# Mutations at the modelled interface of a minibinder against 30S ribosomal protein S6

The target is 30S ribosomal protein S6 from Anthocerotibacteraceae.

Target sequence: MNLQVLMRRYEAMYILRPTLTEEELEQSVNLFEQTLRSQGVEDLATERRGKRRLAYEIQKNKEGIYIQMTYSATGPINAELERMLRLNESVLRHSIFREGDE

Starting minibinder, the first incumbent: MSLKELAKLAREKIREEANKVPKDLKSVKKAVEKALNEFRKDYPQFGEPQLIILPRTGSVFAILPSKEGVDDFLVTIESDGSVNIALPIIQ

Predicted structure:
């Protein structure tokens, strides 16, 4: 395991429960943004893509609210966001992509 | 073949199709959809893909479901006109 000390560009797509109110949605997104900002991420931007049908049912939901986040972070900062997305009950699914080099 | 290896093959197919089309989001989305549908013919465990255009970043996000889970793909039209297919972070 290597700790990355360099900033890398990431994109996170996550899906929130379709039953969240607008206020709950904003609170959830703000939590994730504030976590990244508190750890020094750069160029953070968030776009809400609205409620959409899911490709398959997740936890008995056939829809979800898609959120796109883009940001520059170190590996450890990104790992903390991944942990929060994985553990948050409002998050049905998440995917994080690194710009890239394979 | 593992899901990781299958995802790599799907990305290769996406690259092939995306290189054949104009570099605008509608055309790239159609190319990704075509690539994944052709991929599914060889790997029928995968279901119908879902594709979403992300205009702010010039990207197409694609979800390819299967019984074992879901593969995600992010395809971006770069400022120089090239197409990048992002690698997912695993664990």
């Amino acid at each position: 395991m290597n700790l990355q000390v360099l900033m890398r560009r990431y994109e996170a797509m996550y899906i929130l429960r379709p039953t969240l109110t607008e206020e709950e949605l904003e609170q959830s997104v703000n939590l994730f943004e504030q976590t990244l900002r508190s750890q020094g991420v750069e160029d953070l931007a968030t776009e809400r893509r609205g409620k959409r049908r899911l490709a398959y049912e997740i936890q008995k939901n056939k829809e979800g609210i898609y959120i796109q986040m883009t940001y520059s972070a170190t590996g450890p900062i990104n790992a903390e966001l991944e942990r929060m997305l994985r553990l948050n009950e409002s998050v049905l699914r998440h995917s994080i992509f690194r710009e890239g080099d394979e | 073949m593992s899901l990781k290896e299958l995802a790599k093959l799907a990305r290769e197919k996406i690259r092939e199709e995306a290189n054949k089309v104009p570099k605008d989001l509608k055309s790239v989305k159609k190319a990704v959809e075509k690539a994944l549908n052709e991929f599914r013919k060889d790997y029928p465990q995968f279901g119908e893909p879902q594709l979403i255009i992300l205009p702010r970043t010039g990207s197409v996000f694609a979800i390819l479901p299967s019984k074992e889970g879901v593969d995600d793909f992010l395809v971006t039209i770069e400022s120089d006109g090239s197409v990048n297919i992002a690698l997912p972070i695993i664990q």

All structures and all effects on binding described here are computed predictions; none has been measured.

## First strand: positions 52 and 50

Trial 1 makes the mutation I52Y in the binder's first strand. The variant ranks worse than the incumbent, which stays in place. In the incumbent, binder Ile52 lies against target Arg52 and Tyr66. The model does not settle on a reliable placement for the variant, so its new contacts are unknown. One possible reason is size: tyrosine is bulkier than isoleucine and carries a polar hydroxyl, which may fit poorly in a space occupied by a compact nonpolar side chain.

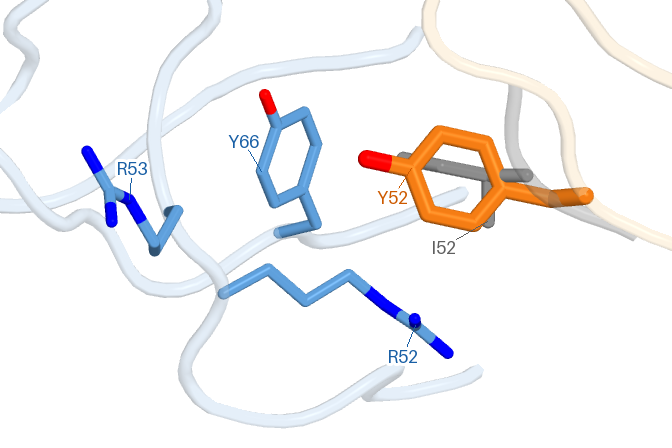
Close-up of I52Y laid onto the earlier design's pose, with the old side chain in gray, the new one in orange and target residues Arg52, Arg53 and Tyr66 in blue. Only one of the repeated predictions is pictured each time, with dashes for its possible hydrogen bonds; the text goes by what most predictions agree on, which may be fewer bonds.

Trial 2 makes the mutation Q50W, at the start of the same strand. Predicted affinity is far lower, and the incumbent is kept. Binder Gln50 uses its side chain to hydrogen-bond with the backbone of target Arg53 and also hydrogen-bonds with target Tyr66. No dependable pose is available for the tryptophan variant. The likely cost is polarity: tryptophan is large and mostly nonpolar, and is unlikely to replace both of the hydrogen bonds made by the glutamine amide.

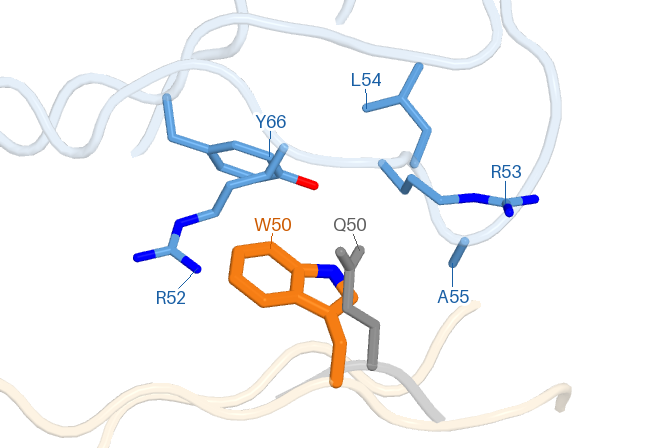
Close-up of Q50W laid onto the earlier design's pose, with target residues Arg52, Arg53, Leu54, Ala55 and Tyr66.

## Second and third strands: positions 65 and 73

Trial 3 makes the mutation P65A in the binder's second strand. It is predicted to be strongly damaging, so the incumbent remains. Binder Pro65 rests against target Tyr56, a contact between a nonpolar ring and an aromatic one. The modelled position of the variant is too uncertain to say what alanine touches. Alanine is smaller, and probably offers Tyr56 less nonpolar surface.

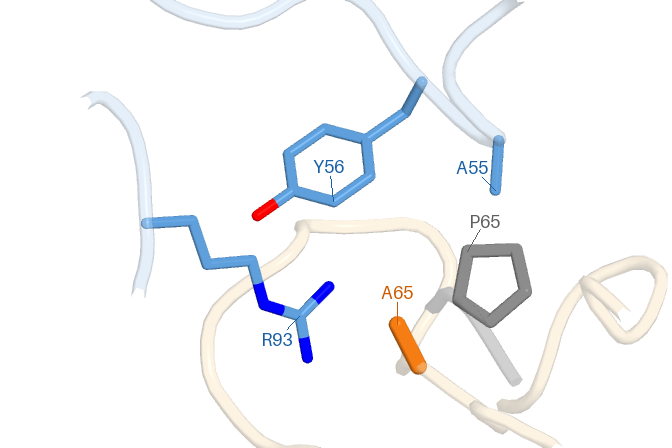
Close-up of P65A laid onto the earlier design's pose, with target residues Ala55, Tyr56 and Arg93.

Trial 4 makes the mutation F73L in the third strand. The variant ranks far worse and is not carried forward. Binder Phe73 has only a marginal contact with target Phe97, and the leucine variant has no trustworthy pose for comparison. So slight a contact hardly accounts for so large a predicted loss. The change removes an aromatic ring, but whether that matters at the interface or within the binder cannot be told from the contacts.

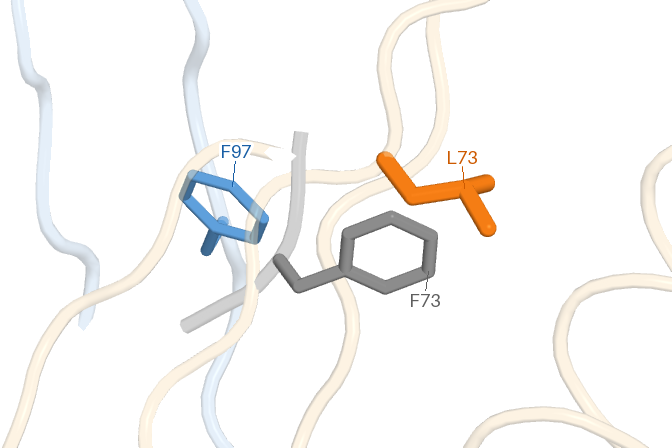
Close-up of F73L laid onto the earlier design's pose, with target residue Phe97.

## A glycine at the start of the fourth strand

Trial 5 makes the mutation G81I. Predicted binding is greatly reduced, leaving the incumbent unchanged. Binder Gly81 has no lasting contact with the target, and the variant's pose is not reliable enough to show a new one. The interface therefore offers no direct explanation. Glycine has no side chain beyond a hydrogen, so a bulky isoleucine may disturb the binder itself.

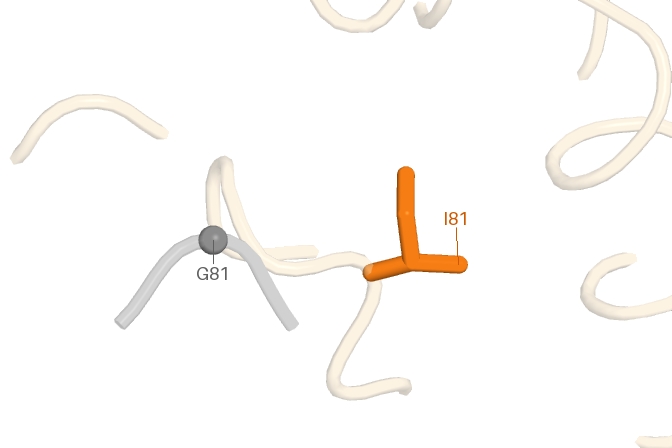
Close-up of G81I laid onto the earlier design's pose, with no target residue close enough to be drawn.

## Second strand: positions 63 and 61

Trial 6 makes the mutation I63T. The variant ranks far better and becomes the new incumbent. Before the change, binder Ile63 lies against target Tyr66; afterwards, Thr63 sits against target Ala55 instead. Threonine is smaller than isoleucine and partly polar, which may suit a site bordered by the small Ala55 and the polar groups of Tyr66 and Arg93. The swap of one modest contact for another does not by itself explain the size of the gain.

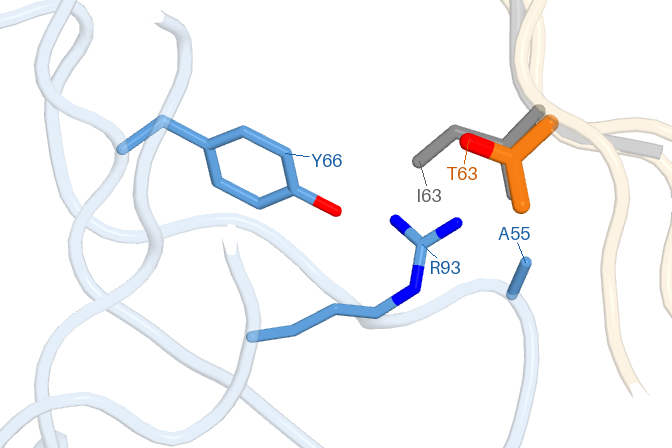
Close-up of I63T, with target residues Ala55, Tyr66 and Arg93.

Trial 7 makes the mutation F61E, two residues earlier in the strand. It is predicted to be very damaging, and the incumbent, now carrying Thr63, is retained. Binder Phe61 packs against target Met13 and Phe97, both nonpolar. The glutamate variant lacks a dependable pose, but its expected problem is simple: it puts a negative charge where a large aromatic side chain had met nonpolar neighbours.

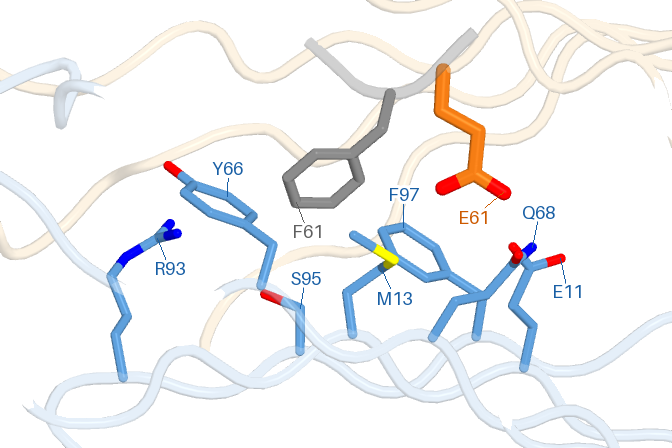
Close-up of F61E laid onto the earlier design's pose, with target residues Glu11, Met13, Tyr66, Gln68, Arg93, Ser95 and Phe97.

## Fourth strand: position 86

Trial 8 makes the mutation A86E. The variant ranks far worse, and the incumbent stands. Binder Ala86 is a small residue touching target Phe97. Where the glutamate would settle is not predicted with confidence. Its negative charge would probably be unwelcome near the acidic end of the target chain, where Asp101 and Glu102 lie.

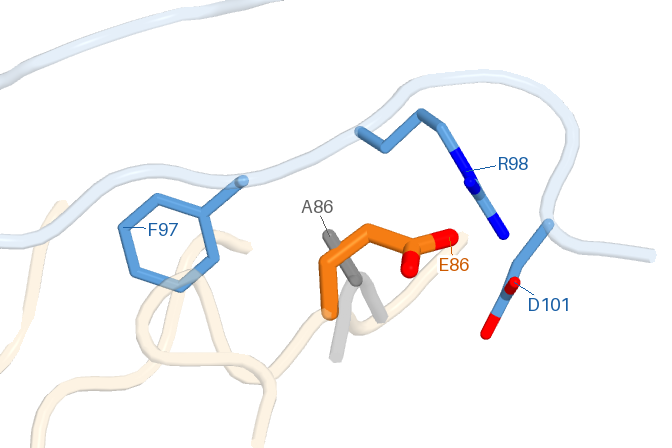
Close-up of A86E laid onto the earlier design's pose, with target residues Phe97, Arg98 and Asp101.

## First and third strands: positions 54 and 74

Trial 9 makes the mutation L54I in the first strand. Predicted affinity is far lower, so leucine stays. Binder Leu54 packs against target Met13, Arg49 and Gln68, whereas Ile54 keeps only the contact with Met13. Binder Arg56 gains a hydrogen bond to target Gln68, but this does not offset the predicted loss. The two side chains are equally nonpolar and similar in size, so the difference in their shape is the likeliest cause.

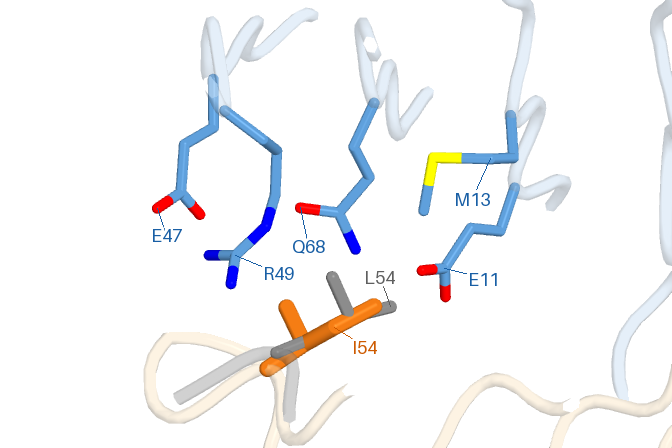
Close-up of L54I, with target residues Glu11, Met13, Glu47, Arg49 and Gln68.

Trial 10 makes the mutation L74F in the third strand. This variant also ranks far worse and is set aside. Binder Leu74 packs against target Glu11 and Phe97, and so does Phe74. Elsewhere, binder Asp72 gains a contact with Phe97, and binder Leu87 gains a backbone hydrogen bond with target Arg98. The contacts thus look maintained or even richer, and they do not explain the result; the larger aromatic ring may carry a cost that they do not show.

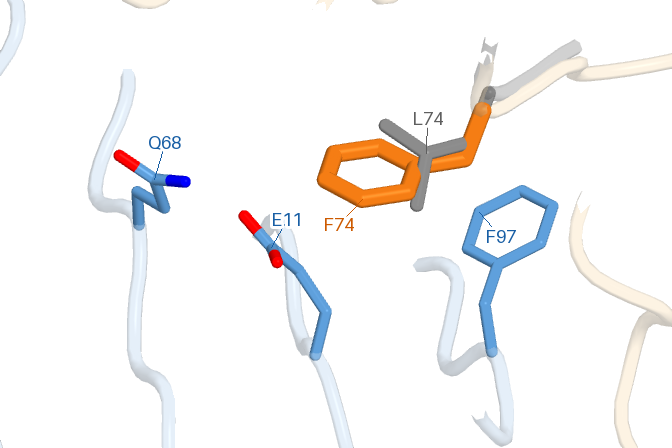
Close-up of L74F, with target residues Glu11, Gln68 and Phe97.

Trial 11 returns to the first strand with L54E. It is expected to reduce affinity greatly, and the incumbent is unchanged. Leu54 still has its three neighbours, Met13, Arg49 and Gln68, while the glutamate has no reliable modelled position. Although target Arg49 is positively charged, any attraction to it evidently does not rescue the prediction. Replacing a nonpolar side chain with a charged one beside Met13 is the probable penalty.

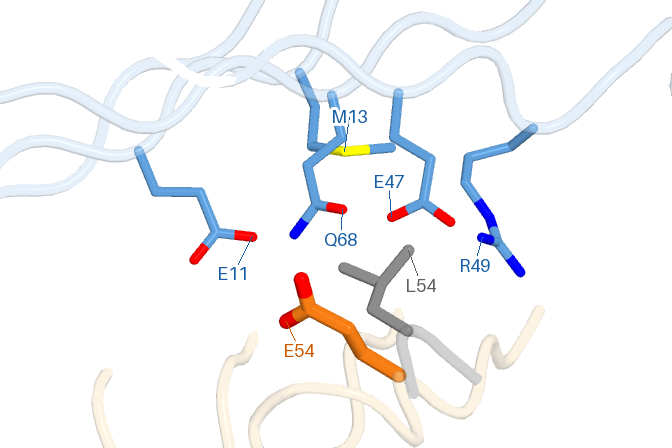
Close-up of L54E laid onto the earlier design's pose, with target residues Glu11, Met13, Glu47, Arg49 and Gln68.

Trial 12 makes the mutation L54V. Once more predicted binding is much reduced, and Leu54 is kept. Valine remains near Met13, Arg49 and Gln68 but makes only faint contact with each. As with isoleucine, binder Arg56 picks up a hydrogen bond to Gln68 without rescuing the ranking. Valine is nonpolar but shorter than leucine, so it probably fills the space less well.

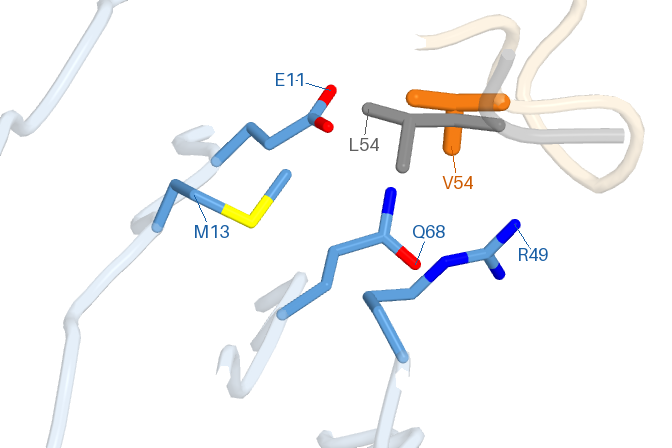
Close-up of L54V, with target residues Glu11, Met13, Arg49 and Gln68.

## The loop after the first strand: positions 56 and 58

Trial 13 makes the mutation R56K in this loop. The variant ranks worse, and arginine is retained. Binder Arg56 forms a salt bridge with target Glu47 and a hydrogen bond with target Thr70. Lys56 still lies against Glu47, but neither polar interaction persists in the model. Both side chains are positively charged, so charge alone does not seem sufficient; arginine's larger polar group probably serves the two partners better.

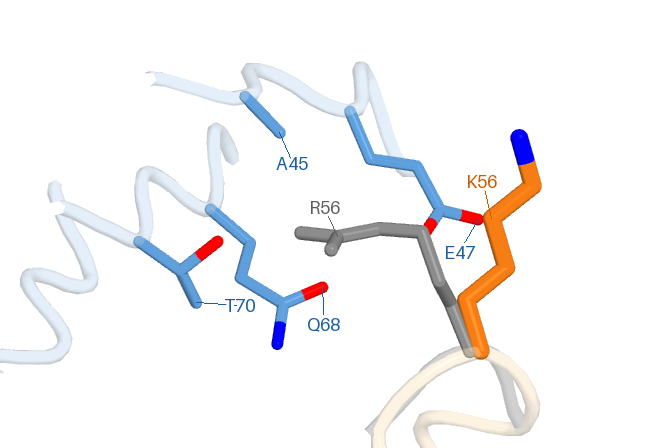
Close-up of R56K, with target residues Ala45, Glu47, Gln68 and Thr70.

Trial 14 makes the mutation G58N, where the second strand begins. Predicted binding is improved, and the variant becomes the incumbent. Neither Gly58 nor Asn58 has a lasting contact with the target, so the interface gives no reason for the gain. An indirect effect on the binder's own loop is possible, but remains a guess.

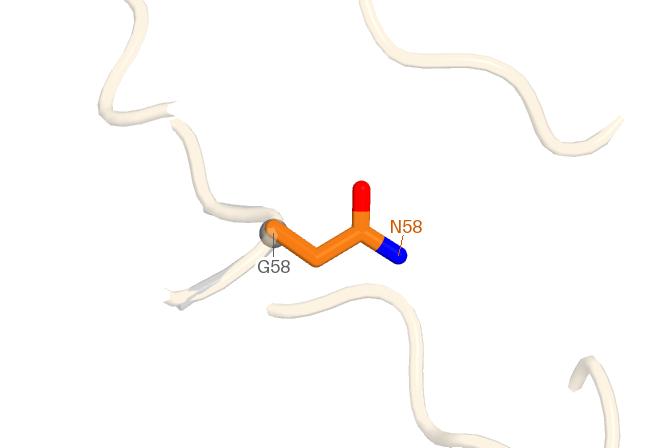
Close-up of G58N, with no target residue close enough to be drawn.

## The C-terminal loop: position 89

Trial 15 makes the mutation I89V. It is predicted to be tolerated: the ranking is about the same, and the incumbent stays. Ile89 packs against target Tyr10, Ile96 and Phe97 and shares a backbone hydrogen bond with Ile96. Val89 keeps all of these and adds a contact with target Arg98, while neighbouring binder Pro88 loses its contact with Phe97. The two residues are both nonpolar and branched, which fits the small effect.

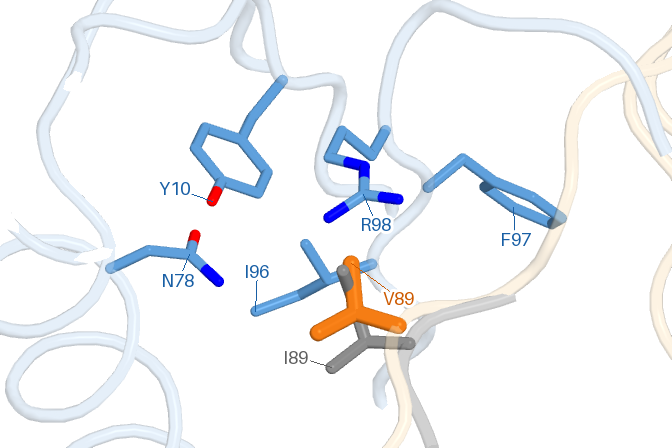
Close-up of I89V, with target residues Tyr10, Asn78, Ile96, Phe97 and Arg98.

## Positions 57 and 86

Trial 16 makes the mutation T57L in the loop after the first strand. Predicted affinity is far lower, and threonine remains. Binder Thr57 hydrogen-bonds with target Gln68. The leucine variant has no pose firm enough to interpret, but a leucine side chain cannot form hydrogen bonds, so that link is probably lost.

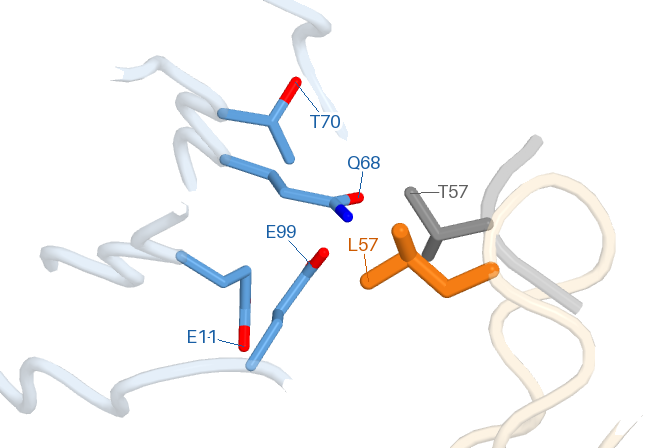
Close-up of T57L laid onto the earlier design's pose, with target residues Glu11, Gln68, Thr70 and Glu99.

Trial 17 makes the mutation A86S in the fourth strand. The variant ranks far better and replaces the incumbent. Ala86 touches target Phe97; Ser86 instead uses its side chain to hydrogen-bond with the backbone of target Asp101. Serine is nearly as small as alanine but polar and uncharged, so it can plausibly add this bond without the charge that glutamate brought to the same position.

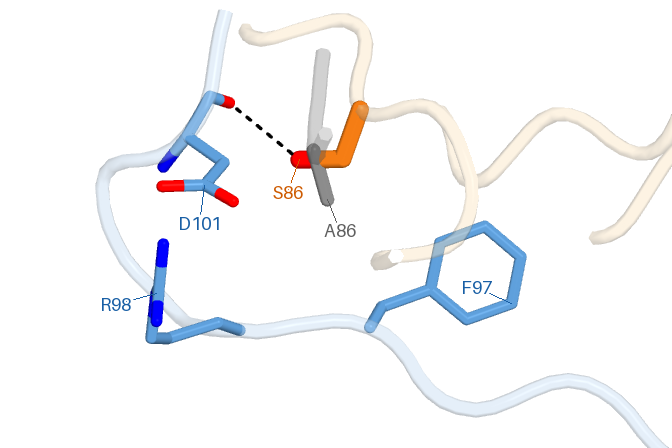
Close-up of A86S, with target residues Phe97, Arg98 and Asp101.

## The best design

The overall best design is the last incumbent, which combines I63T, G58N and A86S and ranks far better than the starting minibinder.

Final binder sequence: MSLKELAKLAREKIREEANKVPKDLKSVKKAVEKALNEFRKDYPQFGEPQLIILPRTNSVFATLPSKEGVDDFLVTIESDGSVNISLPIIQ

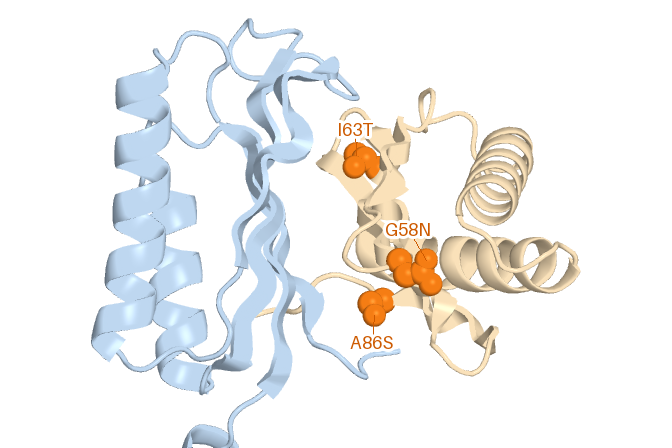
The whole final complex, with the target in pale blue, the binder in pale orange and the side chains that differ from the start as orange spheres.

## What this target wants from a binder

The predictions favor a nonpolar centre surrounded by specific polar contacts. At the centre, binder Leu54 and Phe61 meet target Met13, and Phe61 and Leu74 meet target Phe97. Position 54 favors leucine itself: isoleucine, valine and glutamate all rank far worse. At position 61, a charge is best avoided. Position 74 favors leucine over phenylalanine, although the contacts do not show why. Position 89 is more forgiving and accepts isoleucine or valine.

Around this centre, side chains able to form hydrogen bonds or salt bridges are favored. Gln50 serves target Arg53 and Tyr66, Thr57 serves Gln68, and Arg56 pairs with Glu47 and Thr70; lysine is a weaker substitute for that arginine. Position 52 favors isoleucine over tyrosine, and position 65 favors proline over alanine beside target Tyr56. At position 63, threonine is preferred to isoleucine, and in the final model it also hydrogen-bonds with target Arg93.

Near the target's acidic end, position 86 calls for a small, uncharged side chain, with serine preferred to alanine and glutamate best avoided. The final model also places binder Arg15 in a salt bridge with target Glu102, which agrees with this charge pattern, though no trial tests that arginine.

Finally, contact with the target is not everything. Replacing Gly81 or Phe73 is predicted to be costly, and G58N helpful, with little or no direct contact to explain any of them. The predictions therefore favor caution at such positions, and their causes remain open.